# Tuning a minibinder against an ethanolamine utilization protein

The surface covered by this binder was mostly one face of a helix on an ethanolamine utilization protein from Oscillospiraceae. Alanines and leucines made that face largely nonpolar, with a proline, a threonine and a glutamate toward one end. Nearby loops and a tryptophan on a strand completed the site.

Target sequence: MRLEWRGRTLVITWLPVGAMGRLAAMAPASPGETEVLAALLAGARVCLERKALEYRLYRRTAPPSIYRRCLALERQLREMGICVAGTGGR

Starting minibinder, 86 residues: MSEEEKKKKIEEVERNLKKFKKFMARAEERGLKEGVEELKRAAKAQGSEASEKDVENHKKDMRKGYAKEFKEFEEHFRKNNGPDAN

Co-folded model of the target and the binder:
């Protein structure tokens, strides 16, 4: 995954499918995943660019069941406090 | 802000960082274990075994990544919550 601090906000600029699942499960397995969870636990602002979501690249090819699971994981990240900033107005 | 107030804010920040350092250390320990297991599985899938040197080099690379991200987190935590915040 790729991260960038922008002022007081930690921005996720690339989120692989596996990392998305591990963050949602609060089971970090990489330095970036660990920093994101630490920031959330510290009350820092964490944002995710919508274009950073890898799973969206598979919208046309992935079976509906797995794609719906990815949508649910994104929703779970929002419930955990991750702001998702849309570039496409979604 | 007085020097006493600045000192109290710094002490509070460092106290809170101690908690986050414990969290991050536990996550690193798990991540290192899982990364080594992944390295071994990949070697086995290619008909070989990861040597002790391969494992240690892989751990070294992973620790560098954790050190980098932890340093960035700590720097921003101090900046955002210290006496000079805002």

All structures and effects on binding described here were computed predictions, not measurements.

At the start, the binder's first helix laid F20, F23, M24 and A27 along the target helix, between T34 and A42. Its second helix ran from Y66, beside target S30 and P31, through E69 and F73 to H76, F77 and N80, which met target W5, A42 and R8, respectively. Each variant was built on the best design so far, called the reference, and compared with it.

## E34V

Applying E34V to the binder raised its predicted binding. The glutamate in the first helix had only grazed target A29, whereas valine packed against it, plausibly a better partner for a methyl group. Binder Y66 also gained a hydrogen bond to the backbone of target S30. This variant became the reference.

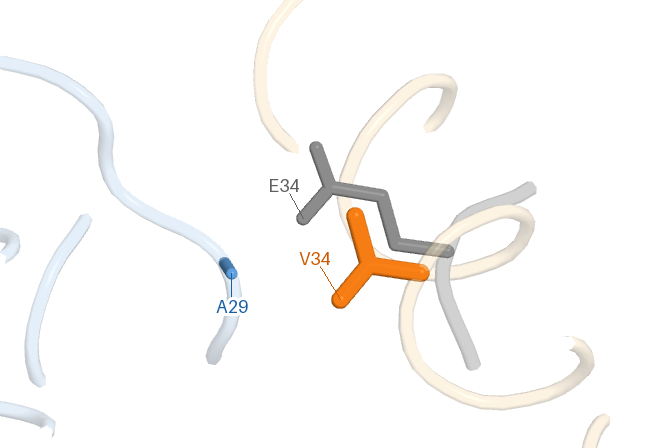
E34V beside target A29, with the old side chain in gray, the new one in orange and the target in blue. In every panel, a dashed line is a polar contact in that particular model; only those that persist from model to model count as bonds in the text.

## E72R

The binder carrying E72R was predicted to underperform the reference. In the second helix, arginine replaced a like-charge pairing with target E35 by a salt bridge and packed against target W5. However, binder F70 lost contact with target T34, and the attractive local chemistry brought no overall gain. E72 was retained.

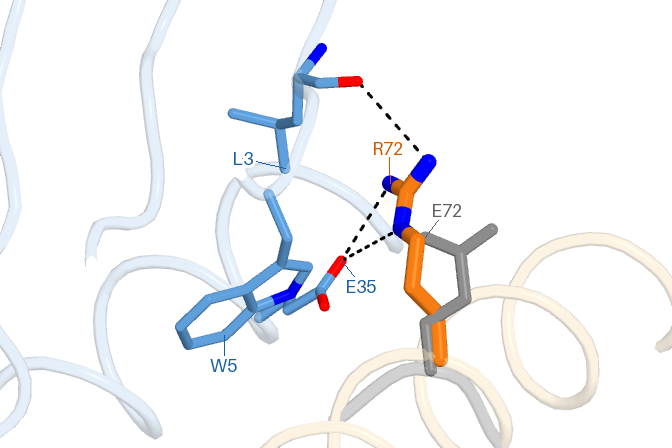
E72R with target L3, W5 and E35.

## F20V

The F20V variant was expected to bind about the same as the reference. Phenylalanine in the first helix had touched target L41 and A42, while valine touched A38 and A42. Binder F73 gained contact with target W5, but binder V34 left target A29, and the hydrogen bonds to target S30 and E35 disappeared. A smaller nonpolar residue seemed tolerable here, though the mutation was not kept.

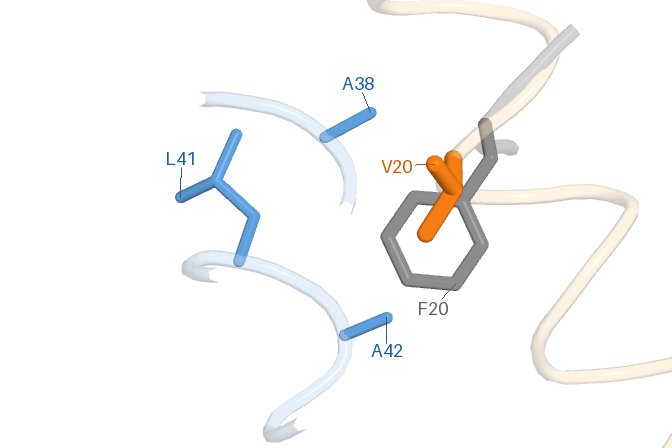
F20V with target A38, L41 and A42.

## F77I

The F77I variant was modelled as associating less readily than the reference. Phenylalanine in the second helix had rested on target A42, which isoleucine scarcely reached, suggesting that side-chain length mattered. Binder H76 gained a hydrogen bond to target W5, while binder Y66 lost its bond to target S30. F77 stayed.

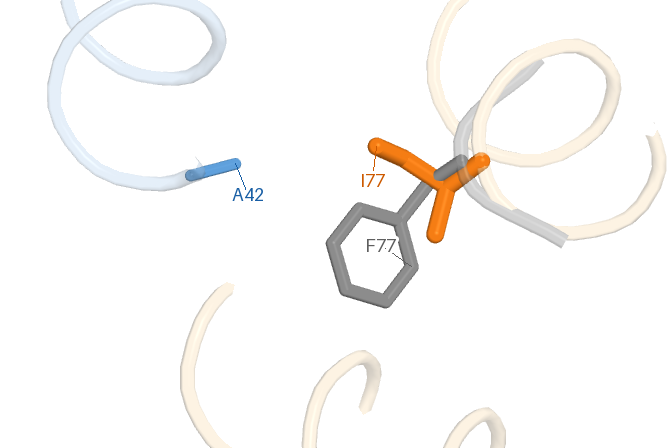
F77I beside target A42.

## H76R

With H76R, the design ranked far below the reference in predicted binding. Histidine in the second helix had packed against target W5, and a flexible, charged arginine may have been a poor substitute for that ring. The variant could not be placed reliably on the target, so this remained an inference.

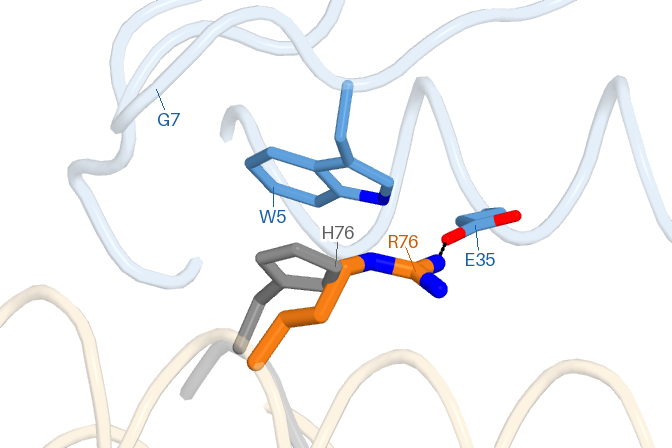
H76R with target W5, G7 and E35.

## F23L

Following F23L, the target was predicted to be bound far worse than by the reference. The phenylalanine in the first helix had spanned target L37, A38 and L41, and no dependable complex emerged with leucine. Both are hydrophobic, so the ring's size and shape probably mattered.

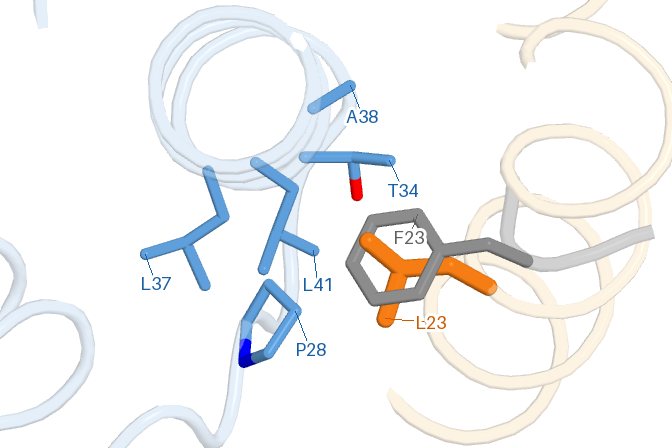
F23L with target P28, T34, L37, A38 and L41.

## M24K

Introducing M24K sent predicted binding sharply down. Methionine in the first helix had lain against target T34 and A38. The lysine variant's placement was uncertain, but burying a charge against those uncharged residues would likely be costly.

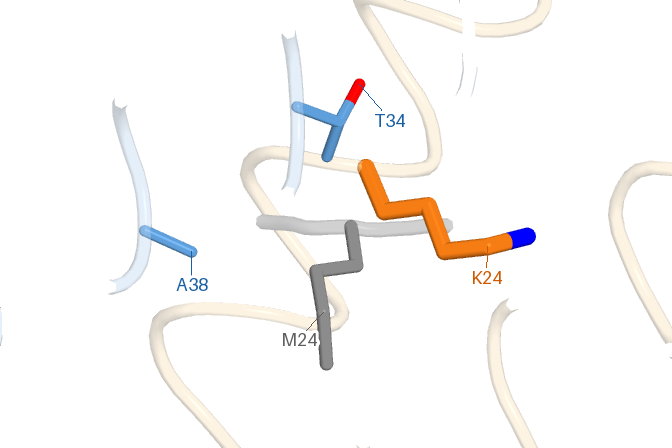
M24K with target T34 and A38.

## G31M

The binder carrying G31M fell far short of the reference in computed binding. Glycine in the first helix had just brushed target A29, and methionine gave no trustworthy arrangement. There may have been too little room beside the target loop, though that faint contact could not establish the cause.

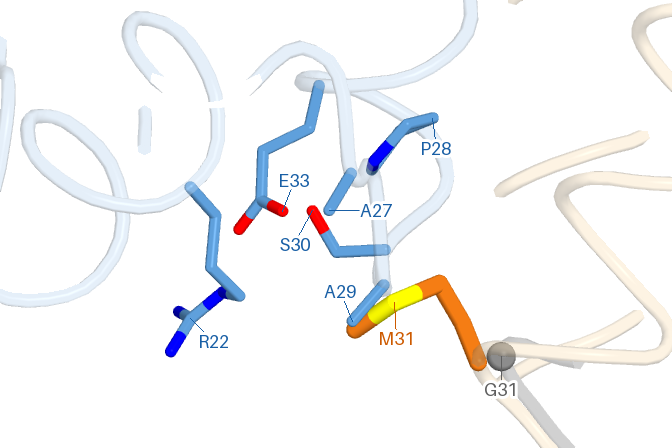
G31M laid onto the earlier design's pose, near target A27, P28, A29 and S30.

## V34W

The V34W variant was expected to bind worse than the reference. Tryptophan still packed against target A29, but binder R30 lost contact with target A27, and binder Y66 lost its hydrogen bond to target S30. The bulky ring may have disturbed the fit along this loop, and valine was retained.

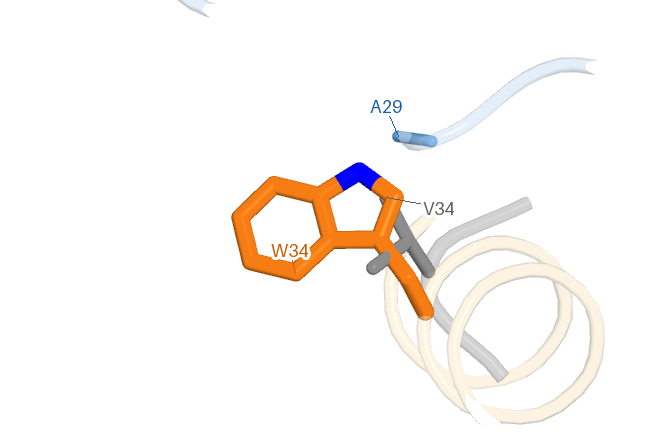
V34W beside target A29.

## E69Y

The E69Y variant was predicted to associate less readily than the reference. Tyrosine in the second helix kept the contacts with target P31 and E35, removed the like-charge pairing and also reached target L3 and G32. Binder N80 gained a hydrogen bond to target R8.

Against that, binder R30 and F70 came away from target A27 and T34, respectively, and the hydrogen bond from binder Y66 to target S30 was lost. Accommodating the ring perhaps cost more than it returned, and the mutation was dropped.

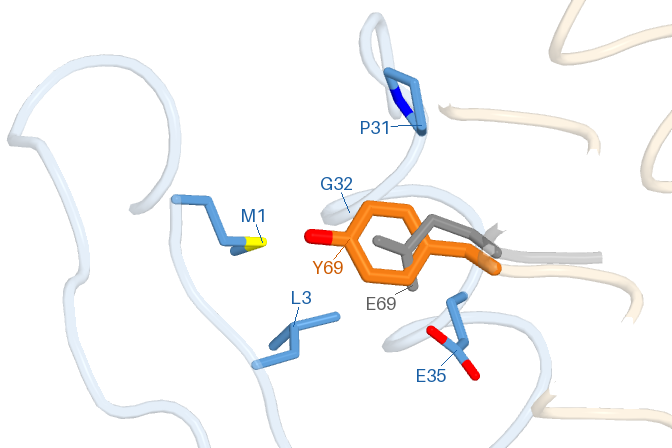
E69Y with target M1, L3, P31, G32 and E35.

## Y66F

With Y66F, predicted binding ranked far below that of the reference. Tyrosine had packed against target S30 and P31 and hydrogen-bonded to the S30 backbone. Phenylalanine lacks the hydroxyl and yielded no reliable complex. Losing the bond was probably only part of the explanation, since F20V had also lost it without an overall penalty.

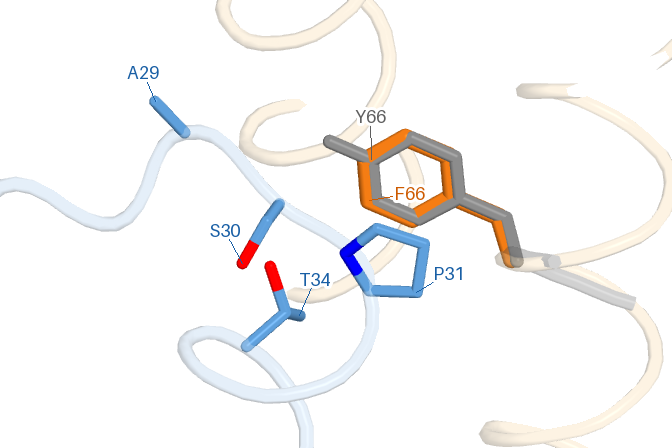
Y66F with target A29, S30, P31 and T34.

## M24R

After M24R, modelled binding to the target was far worse than with the reference. Arginine replaced the methionine that lay on target T34 and A38, and the binder's position became uncertain. Together with M24K, this suggested that the patch did not welcome a positive charge.

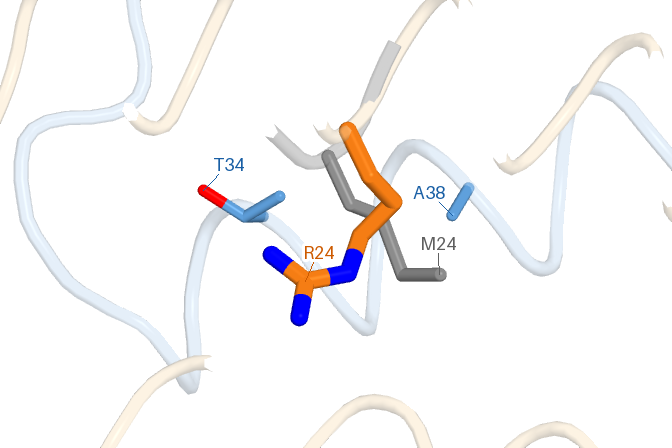
M24R with target T34 and A38.

## F73V

Applying F73V lowered predicted binding steeply. Phenylalanine in the second helix had covered target E35, A38, A39 and A42, with a backbone hydrogen bond to E35. No convincing placement was found with valine, which was probably too short to cover this alanine-rich stretch.

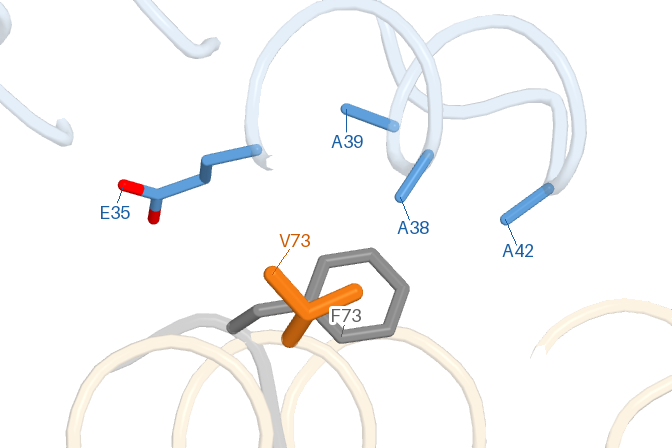
F73V with target E35, A38, A39 and A42.

## Y66E

The binder carrying Y66E was predicted to underperform the reference by a wide margin. Glutamate removed the ring that had rested on target S30 and P31 and introduced a charge, either of which could have hurt. The resulting complex was too uncertain to separate those effects.

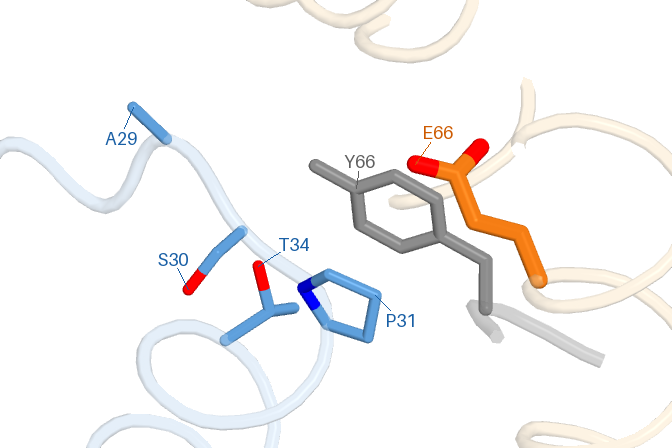
Y66E laid onto the earlier design's pose, near target A29, S30, P31 and T34.

## F73W

For F73W, the prediction was weaker binding than the reference. Tryptophan kept the backbone hydrogen bond to target E35 and the packing against E35, A38 and A39, but lost A42. Binder M24 also came away from target T34 and A38. With valine apparently too small and tryptophan perhaps too bulky, phenylalanine stayed.

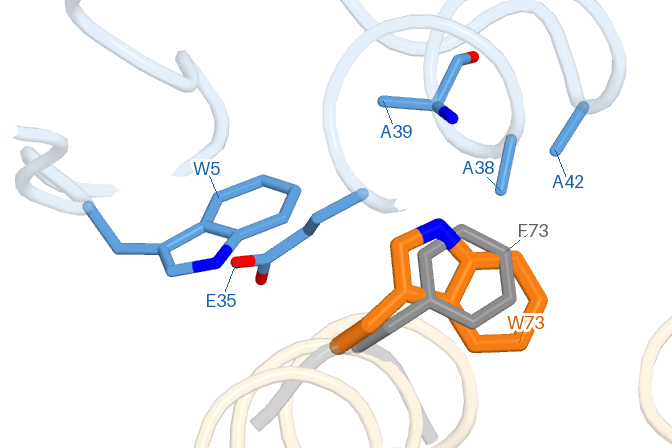
F73W with target W5, E35, A38, A39 and A42.

## M24F

The M24F variant was modelled as associating more readily than the reference. Phenylalanine kept methionine's contacts with target T34 and A38 and added E35. Binder F20 now reached target A38, and binder F23 reached target T34, although binder R30 and F70 lost their respective contacts with target A27 and T34.

A broad, uncharged ring seemed to seat the first helix better, consistent with the poor showing of lysine and arginine here. E34V/M24F became the reference.

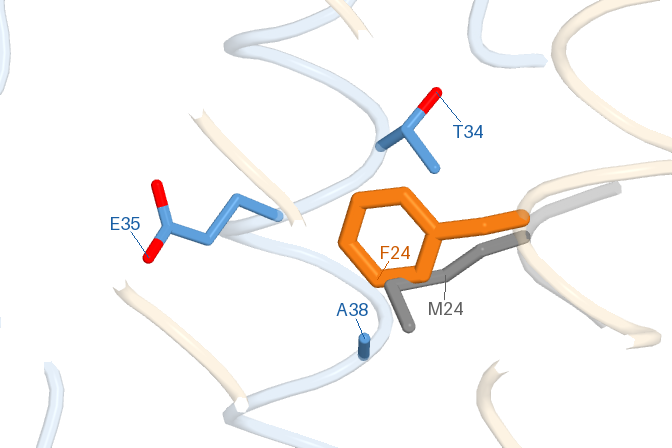
M24F with target T34, E35 and A38.

## E69A

With E69A, the binder ranked above the reference in predicted binding. Alanine still packed against target P31 and E35, but no longer held a negative charge beside E35. Binder F73 lost its packing against that glutamate.

Relief of repulsion was a plausible cause, but tyrosine had also removed the charge, on an earlier reference, and fared worse. Small size therefore probably mattered too. E34V/M24F/E69A became the reference.

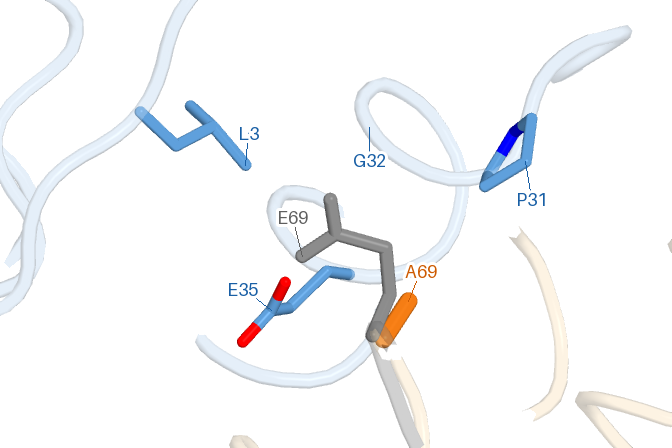
E69A with target L3, P31, G32 and E35.

## Y66S

Following Y66S, the target was expected to be bound worse than by the reference. Serine gave up tyrosine's packing and its hydrogen bond to target S30, and only skimmed target P31. Binder M62 gained contact with P31, which may have softened the loss compared with Y66F and Y66E, though those were made on a different reference. Tyrosine was retained.

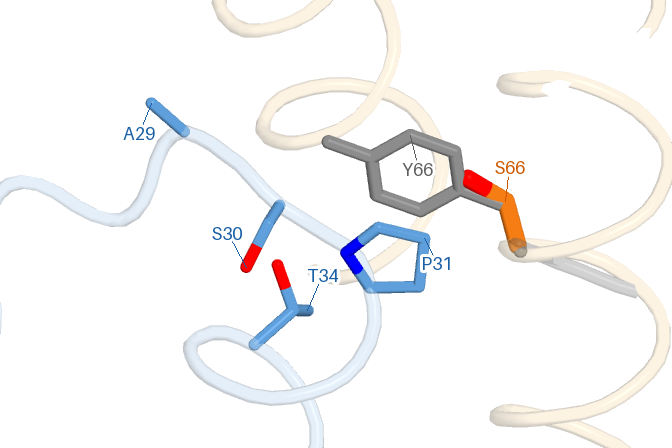
Y66S with target A29, S30, P31 and T34.

## What this target wants from a binder

The best design overall carried M24F/E34V/E69A. It ranked far above the start in predicted binding, with a confidently modelled interface.

Final sequence: MSEEEKKKKIEEVERNLKKFKKFFARAEERGLKVGVEELKRAAKAQGSEASEKDVENHKKDMRKGYAKAFKEFEEHFRKNNGPDAN

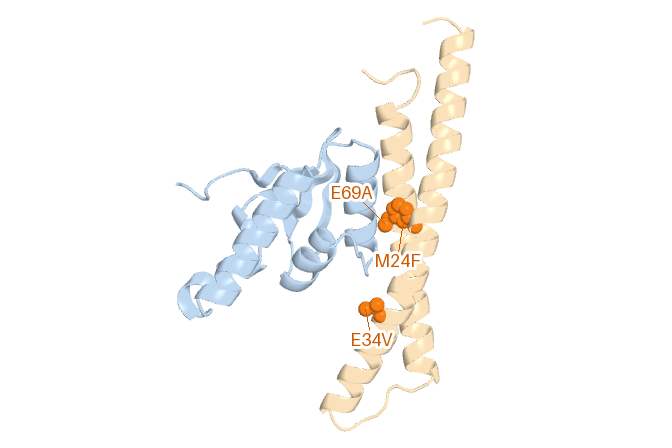
The whole final complex, with the target in pale blue, the binder in pale orange and the M24F/E34V/E69A side chains as orange spheres.

The predictions favored aromatic side chains over the target helix: phenylalanines at binder positions 23, 24, 73 and 77, covering the face from target T34 to A42. Binder position 20 was more forgiving and accepted valine. At the edges, they favored binder Y66 against target S30 and P31, and binder H76 against target W5. Smaller residues suited the other sites, with binder G31 and V34 beside target A29, and binder A69 beside target P31 and E35.

The changes to avoid in the binder, by these predictions, were positive charge at 24 or 76, smaller aliphatic residues at 23, 73 or 77, replacement of Y66, and excess bulk at 31, 34, 69 or 73. Even a salt bridge from binder position 72 to target E35 did not help, so a new contact was best judged alongside its effects on the rest of the interface.